User: The target is a STAS domain-containing protein from Stutzerimonas: MSEVNKRTCVPLEGPLTIYTAADSKAALLPLIQPELELEFDLTLVDEVDCAGLQLLILAGREAKRLGGQLILTHHSPAVIAALELSGLGSVLGNPSANGQLAGEAS

The starting minibinder is: HLSPEEIADKVYDSVIEEVGEEKLSSETKRVLKAKKKLFIRFLKKNGIPDDKAMQELYDIGVDMARAMN

All structures and binding effects here are computed by a model, not measured.

Could F42L with L57H boost the binder's affinity for the target?

Expert: Yes, the pair is predicted to boost binding and becomes the baseline. On binder helix 3, His57 keeps leucine's contacts with target Ile18, Cys50 and Ala51 and its backbone hydrogen bond to Gln54, while adding a side-chain bond to that glutamine. On helix 2, the smaller Leu42 keeps target Ile18 but leaves Tyr19 and Asp49. The new bond may help, though neither mutation is tested alone.

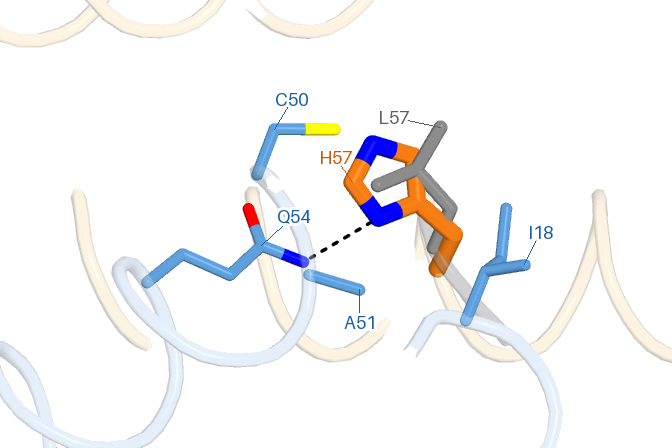
L57H beside target Ile18, Cys50, Ala51 and Gln54, with the old side chain gray, the new one orange and target residues blue. Each close-up shows one of several predicted models, with close polar atoms joined by dashes; only those that persist from model to model count as bonds in the text.

User: Is the R41L, P49W, M64Y variant an improvement over the baseline?

Expert: No, it's a large predicted setback. In the baseline, binder Arg41 rests on target Leu85, Pro49 on target Ile18 and Tyr19, and Met64 on target Gln54, Ile57 and Leu58. Bulky aromatics may fit poorly there, but the variant cannot be placed reliably, so its contacts are unknown.

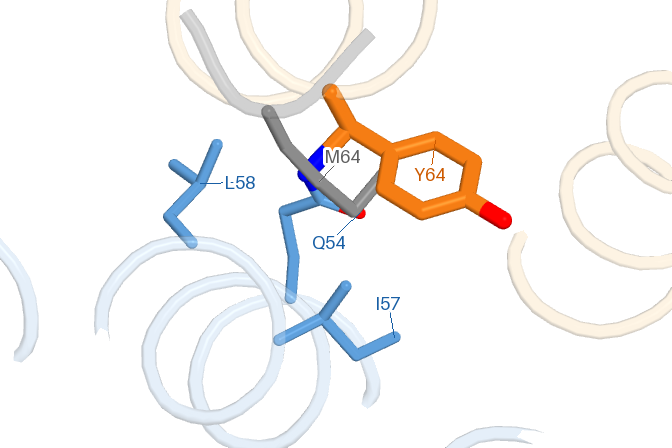
M64Y with target Gln54, Ile57 and Leu58.

User: If you tried D50P, E56S and H57L, what would you anticipate?

Expert: Essentially no change in predicted binding, so the baseline stays. Binder Leu57 gives up the side-chain hydrogen bond to target Gln54. Pro50, in the binder's loop, newly touches target Tyr19, and binder Ser56 trades contact with target Ala22 for a hydrogen bond to the Ile18 backbone. These gains and losses may cancel.

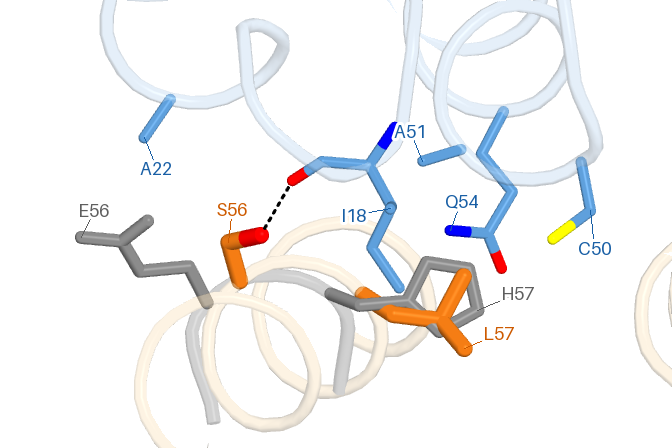
H57L and E56S with target Ile18, Ala22, Cys50, Ala51 and Gln54.

User: Explain whether A34T with A53I gains or loses affinity.

Expert: It gains predicted affinity, and both mutations carry forward. Binder Thr34 meets target Ser86 and Leu88, as alanine does, while binder position 53 shifts from target Tyr19 to Ile18. Larger, branched side chains may fill these spots better, even though binder Leu38 loses target Leu53 and binder His57 loses target Cys50.

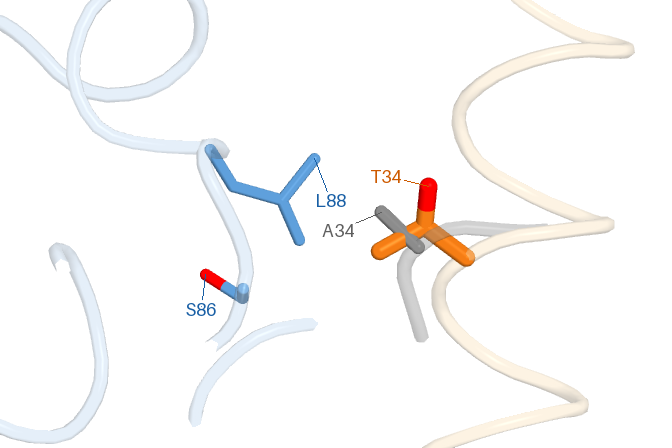
A34T with target Ser86 and Leu88.

User: Should I prioritize a binder with F39G, H57T and A67I?

Expert: No, deprioritize it; predicted binding falls sharply. The baseline sets Phe39 against target Cys50, His57 against target Ile18, Ala51 and Gln54, and Ala67 against target Arg61. No dependable arrangement emerges for the variant. Glycine removes a ring and tends to loosen helices, which is one possible cause.

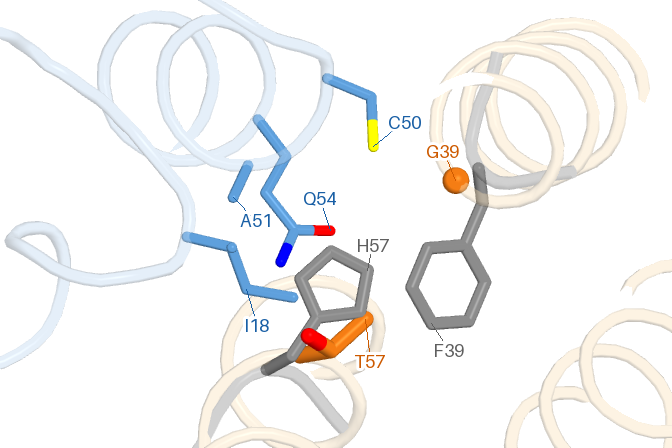
H57T and F39G laid onto the baseline's pose, with target Ile18, Cys50, Ala51 and Gln54.

User: Could E56D with M64R strengthen binding?

Expert: No, it is expected to weaken binding greatly. Binder Glu56 ordinarily touches target Ala22, and binder Met64 lies on target Gln54 and Ile57. Arginine would bring a charge to a largely nonpolar patch, but that explanation is tentative because the variant's position on the target is uncertain.

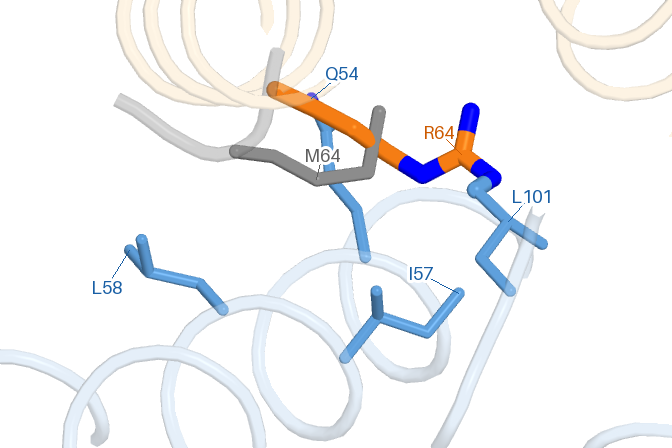
M64R with target Gln54, Ile57 and Leu58.

User: Is L42V with A67D an improvement on the baseline?

Expert: No, predicted binding is far worse. Binder Ala67 touches target Arg61, whereas Asp67 meets target Leu58 and sits near Glu62, where the negative charges may repel. The shorter binder Val42 keeps target Asp49 but loses Ile18, which binder Phe39 picks up. Either mutation could contribute.

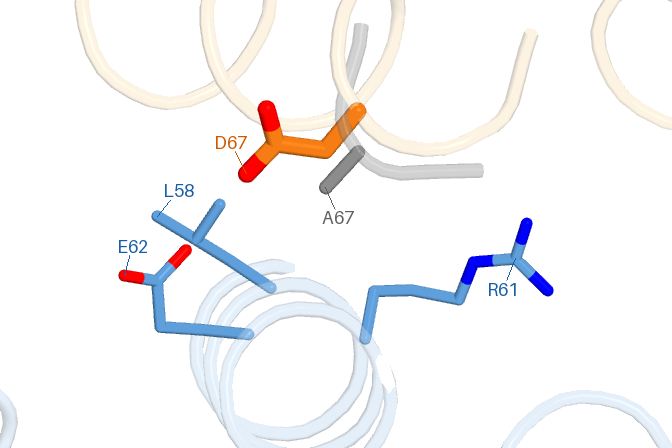
A67D with target Leu58, Arg61 and Glu62.

User: What would you anticipate from E27D, F39W and R41Q?

Expert: A steep decline in computed binding. Shortening binder Glu27 to aspartate breaks its salt bridge with target Arg61, and binder Gln41 only grazes target Leu85, where arginine lies against it. Binder Trp39 reaches target Ile18 as well as Cys50, but that apparently fails to compensate, or its bulk carries a cost too.

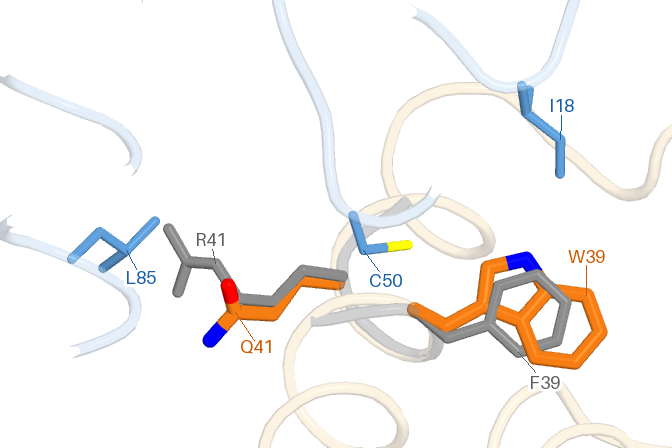
F39W and R41Q with target Ile18, Cys50 and Leu85.

User: Does L42V with I53Y gain or lose affinity?

Expert: Neither; predicted affinity is conserved, and the baseline stands. Binder Val42 again loses target Ile18, but binder Tyr53 spans target Ile18 and Tyr19. Binder Phe39 and His57 also gain target Ile18 and Cys50, respectively. Valine being tolerated here points toward Asp67 as the earlier problem, without isolating it.

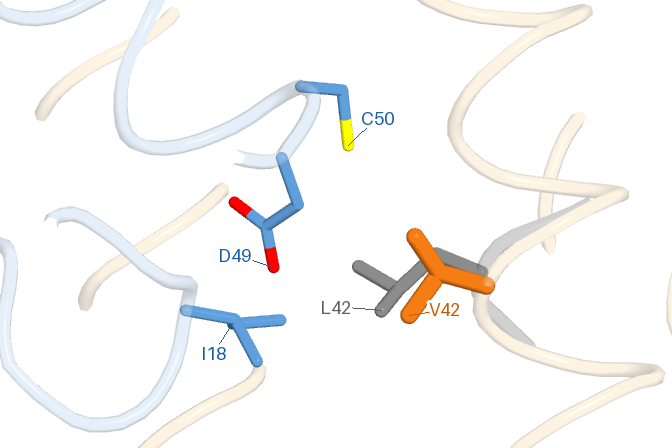
L42V with target Ile18, Asp49 and Cys50.

User: Should L38F with L42D be a priority?

Expert: There's no particular reason; modelled binding is about unchanged. Binder Phe38 keeps target Cys50 and exchanges Leu85 for Asp49, Leu53, Ala82 and Ser86. Binder Asp42 leaves target Ile18 and hydrogen-bonds to the Cys50 backbone, but sits near the like-charged Asp49. Binder Val31 and Thr34 lose target Leu88 and Ser86, respectively, so the costs may offset the broader packing.

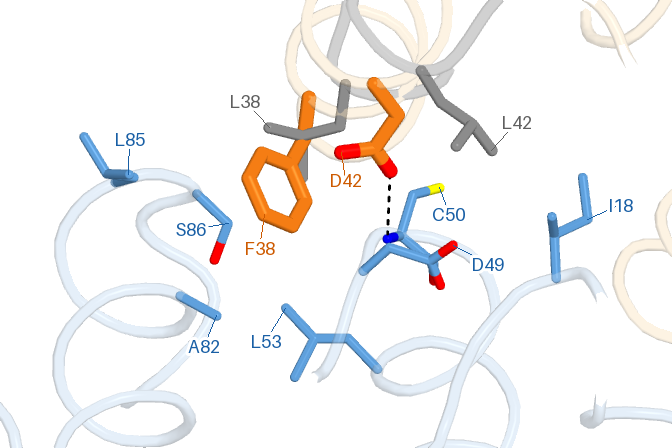
L38F and L42D with target Ile18, Asp49, Cys50, Leu53, Ala82, Leu85 and Ser86.

User: Could F39W, R41K and G61P boost binding?

Expert: No, they are predicted to reduce it severely, leaving no trustworthy bound structure. In the baseline, Phe39 and Arg41 contact target Cys50 and Leu85, and binder Gly61 just brushes target Gln54. Proline inside helix 3 could disrupt its backbone hydrogen bonding, though the other mutations may share the blame.

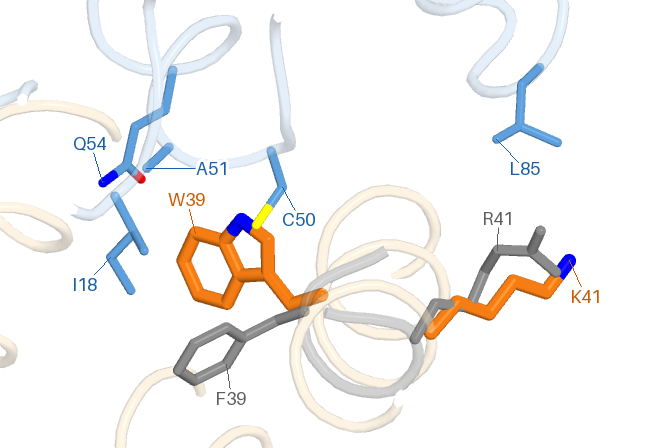
F39W and R41K laid onto the baseline's pose, with target Ile18, Cys50 and Leu85.

User: Is the F39Y, L42Y, E56D variant an improvement?

Expert: No, it's a step backward in predicted binding. Binder Tyr39 keeps target Cys50 and adds Ile18, binder Tyr42 keeps target Ile18 and Asp49, and binder Asp56 still touches target Ala22. Binder His57 even regains target Cys50, so the contacts don't explain the decline.

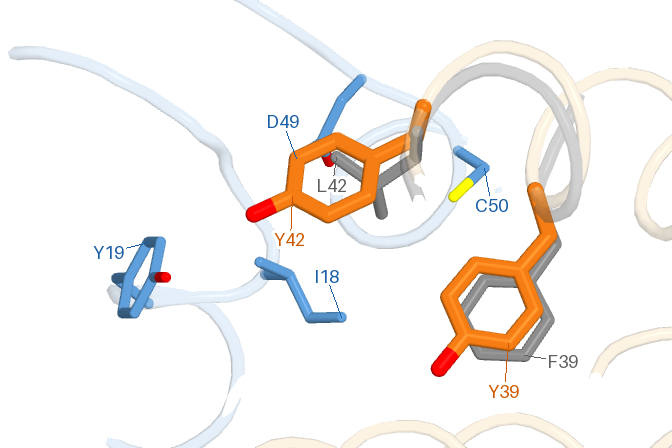
L42Y and F39Y with target Ile18, Tyr19, Asp49 and Cys50.

User: If you tried T34A, H57N and D63E, what would you expect?

Expert: Essentially the same predicted binding. Binder Ala34 still meets target Ser86 and Leu88. Binder Asn57 loses target Ala51 but keeps Ile18 and the hydrogen bonding to Gln54. Binder Glu63 preserves the salt bridge to target Lys25 and the contact with Leu58. Similar chemistry seems to do similar work, and the baseline remains.

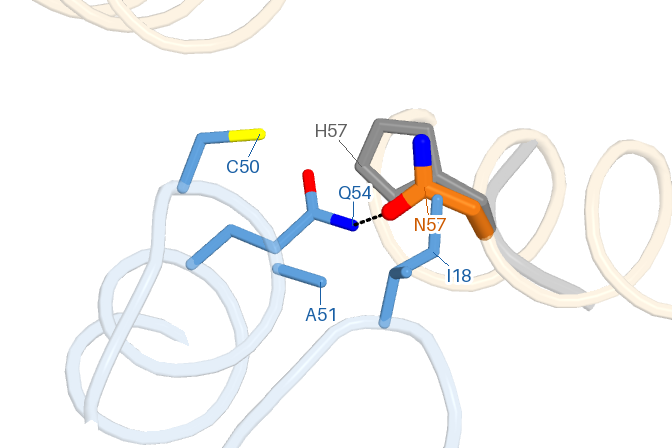
H57N with target Ile18, Cys50, Ala51 and Gln54.

User: Explain whether F39N with P49L gains or loses affinity.

Expert: It loses predicted affinity. Binder Leu49 settles against target Ile18 and Tyr19, which proline only skims, while binder Asn46 gains a hydrogen bond to target Tyr19 and binder His57 regains target Cys50. However, the small, polar binder Asn39 hardly reaches Cys50. Losing phenylalanine's packing plausibly outweighs the additions.

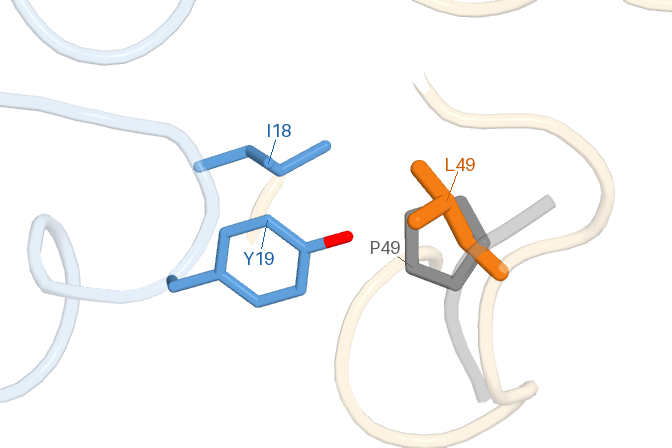
P49L with target Ile18 and Tyr19.

User: Should I prioritize T34I, K35L and E56T?

Expert: Yes, predicted binding rises, and this becomes the baseline. Binder Ile34 keeps target Ser86 and Leu88. Binder Leu35 gives up lysine's hydrogen bond to target Gln54 but still touches it and adds Cys50. Binder Thr56 meets target Ala21 as well as Ala22. Binder His57 and Ile60 also gain packing against target Gln54 and Leu55, respectively. Added nonpolar contact may be the shared benefit.

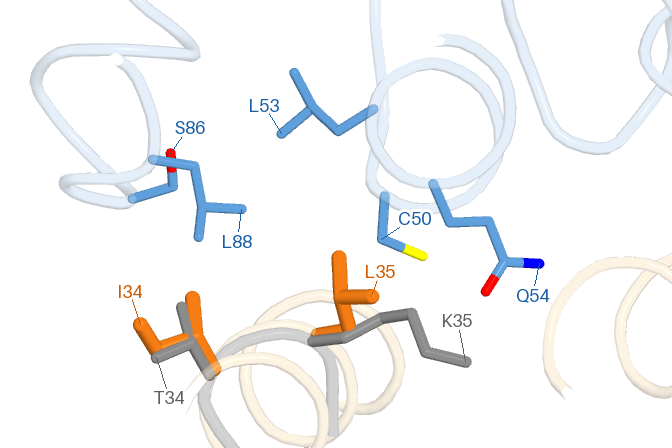
K35L and T34I with target Cys50, Leu53, Gln54, Ser86 and Leu88.

User: Could E27T, L35M and D63L raise affinity?

Expert: No, binding is predicted to stay level. Binder Met35 extends beyond target Cys50 and Gln54 to Leu53 and Leu88, binder Tyr12 hydrogen-bonds to target Gln54, and binder Ala67 touches target Arg61. Against that, binder Thr27 and Leu63 forfeit the salt bridges to target Arg61 and Lys25, and binder His57 loses its hold on target Gln54. The exchange appears roughly even.

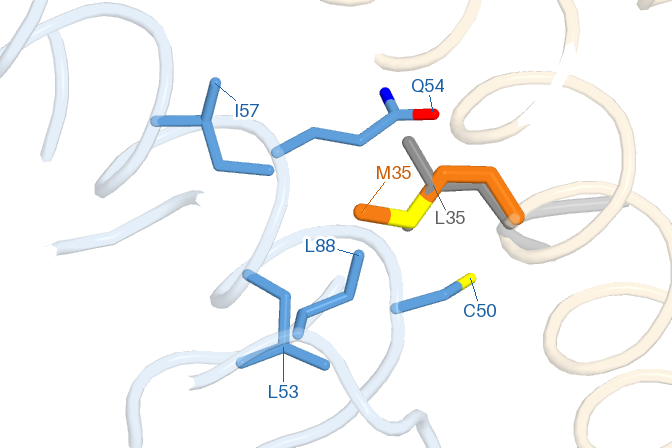
L35M with target Cys50, Leu53, Gln54, Ile57 and Leu88.

User: Which design is best overall?

Expert: The one carrying A34I, K35L, F42L, A53I, E56T and L57H relative to the start. It is predicted to bind far better than the starting design, with a confidently modelled interface: HLSPEEIADKVYDSVIEEVGEEKLSSETKRVLKILKKLFIRLLKKNGIPDDKIMQTHYDIGVDMARAMN

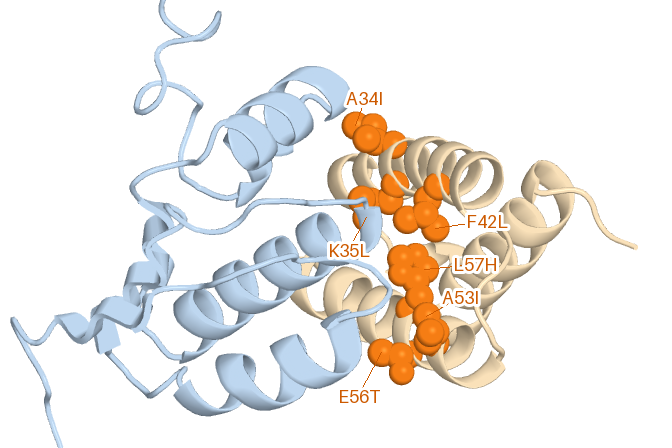
The final complex, with the target pale blue, the binder pale orange and side chains that differ from the start as orange spheres.

User: What does this target want from a binder?

Expert: The predictions favor two helices presenting a mostly nonpolar face with a few polar anchors, though mutations come in groups, so individual preferences are inferred.

On binder helix 2, they favor hydrophobic Val31, Ile34, Leu35 and Leu38 across target Cys50, Leu85, Ser86 and Leu88. Binder Phe39 belongs on target Cys50, Arg41 on target Leu85 and Leu42 on target Ile18.

On binder helix 3, they favor a sizable side chain such as Ile53 over target Ile18 and Tyr19, and a compact Thr56 by target Ala21 and Ala22. Binder position 57 suits a hydrogen-bonding partner for target Gln54, such as histidine or asparagine, although that bond appears replaceable. Nonpolar binder Ile60, Met64 and Met68 cover the target helix from Gln54 to Arg61. Acids at binder positions 27 and 63 pair with target Arg61 and Lys25, with glutamate's reach preferred at 27.

The predictions argue against proline or new glycine within these helices, an acid near target Glu62, and replacing binder Phe39, Arg41 or Met64, since every variant that does so fares worse.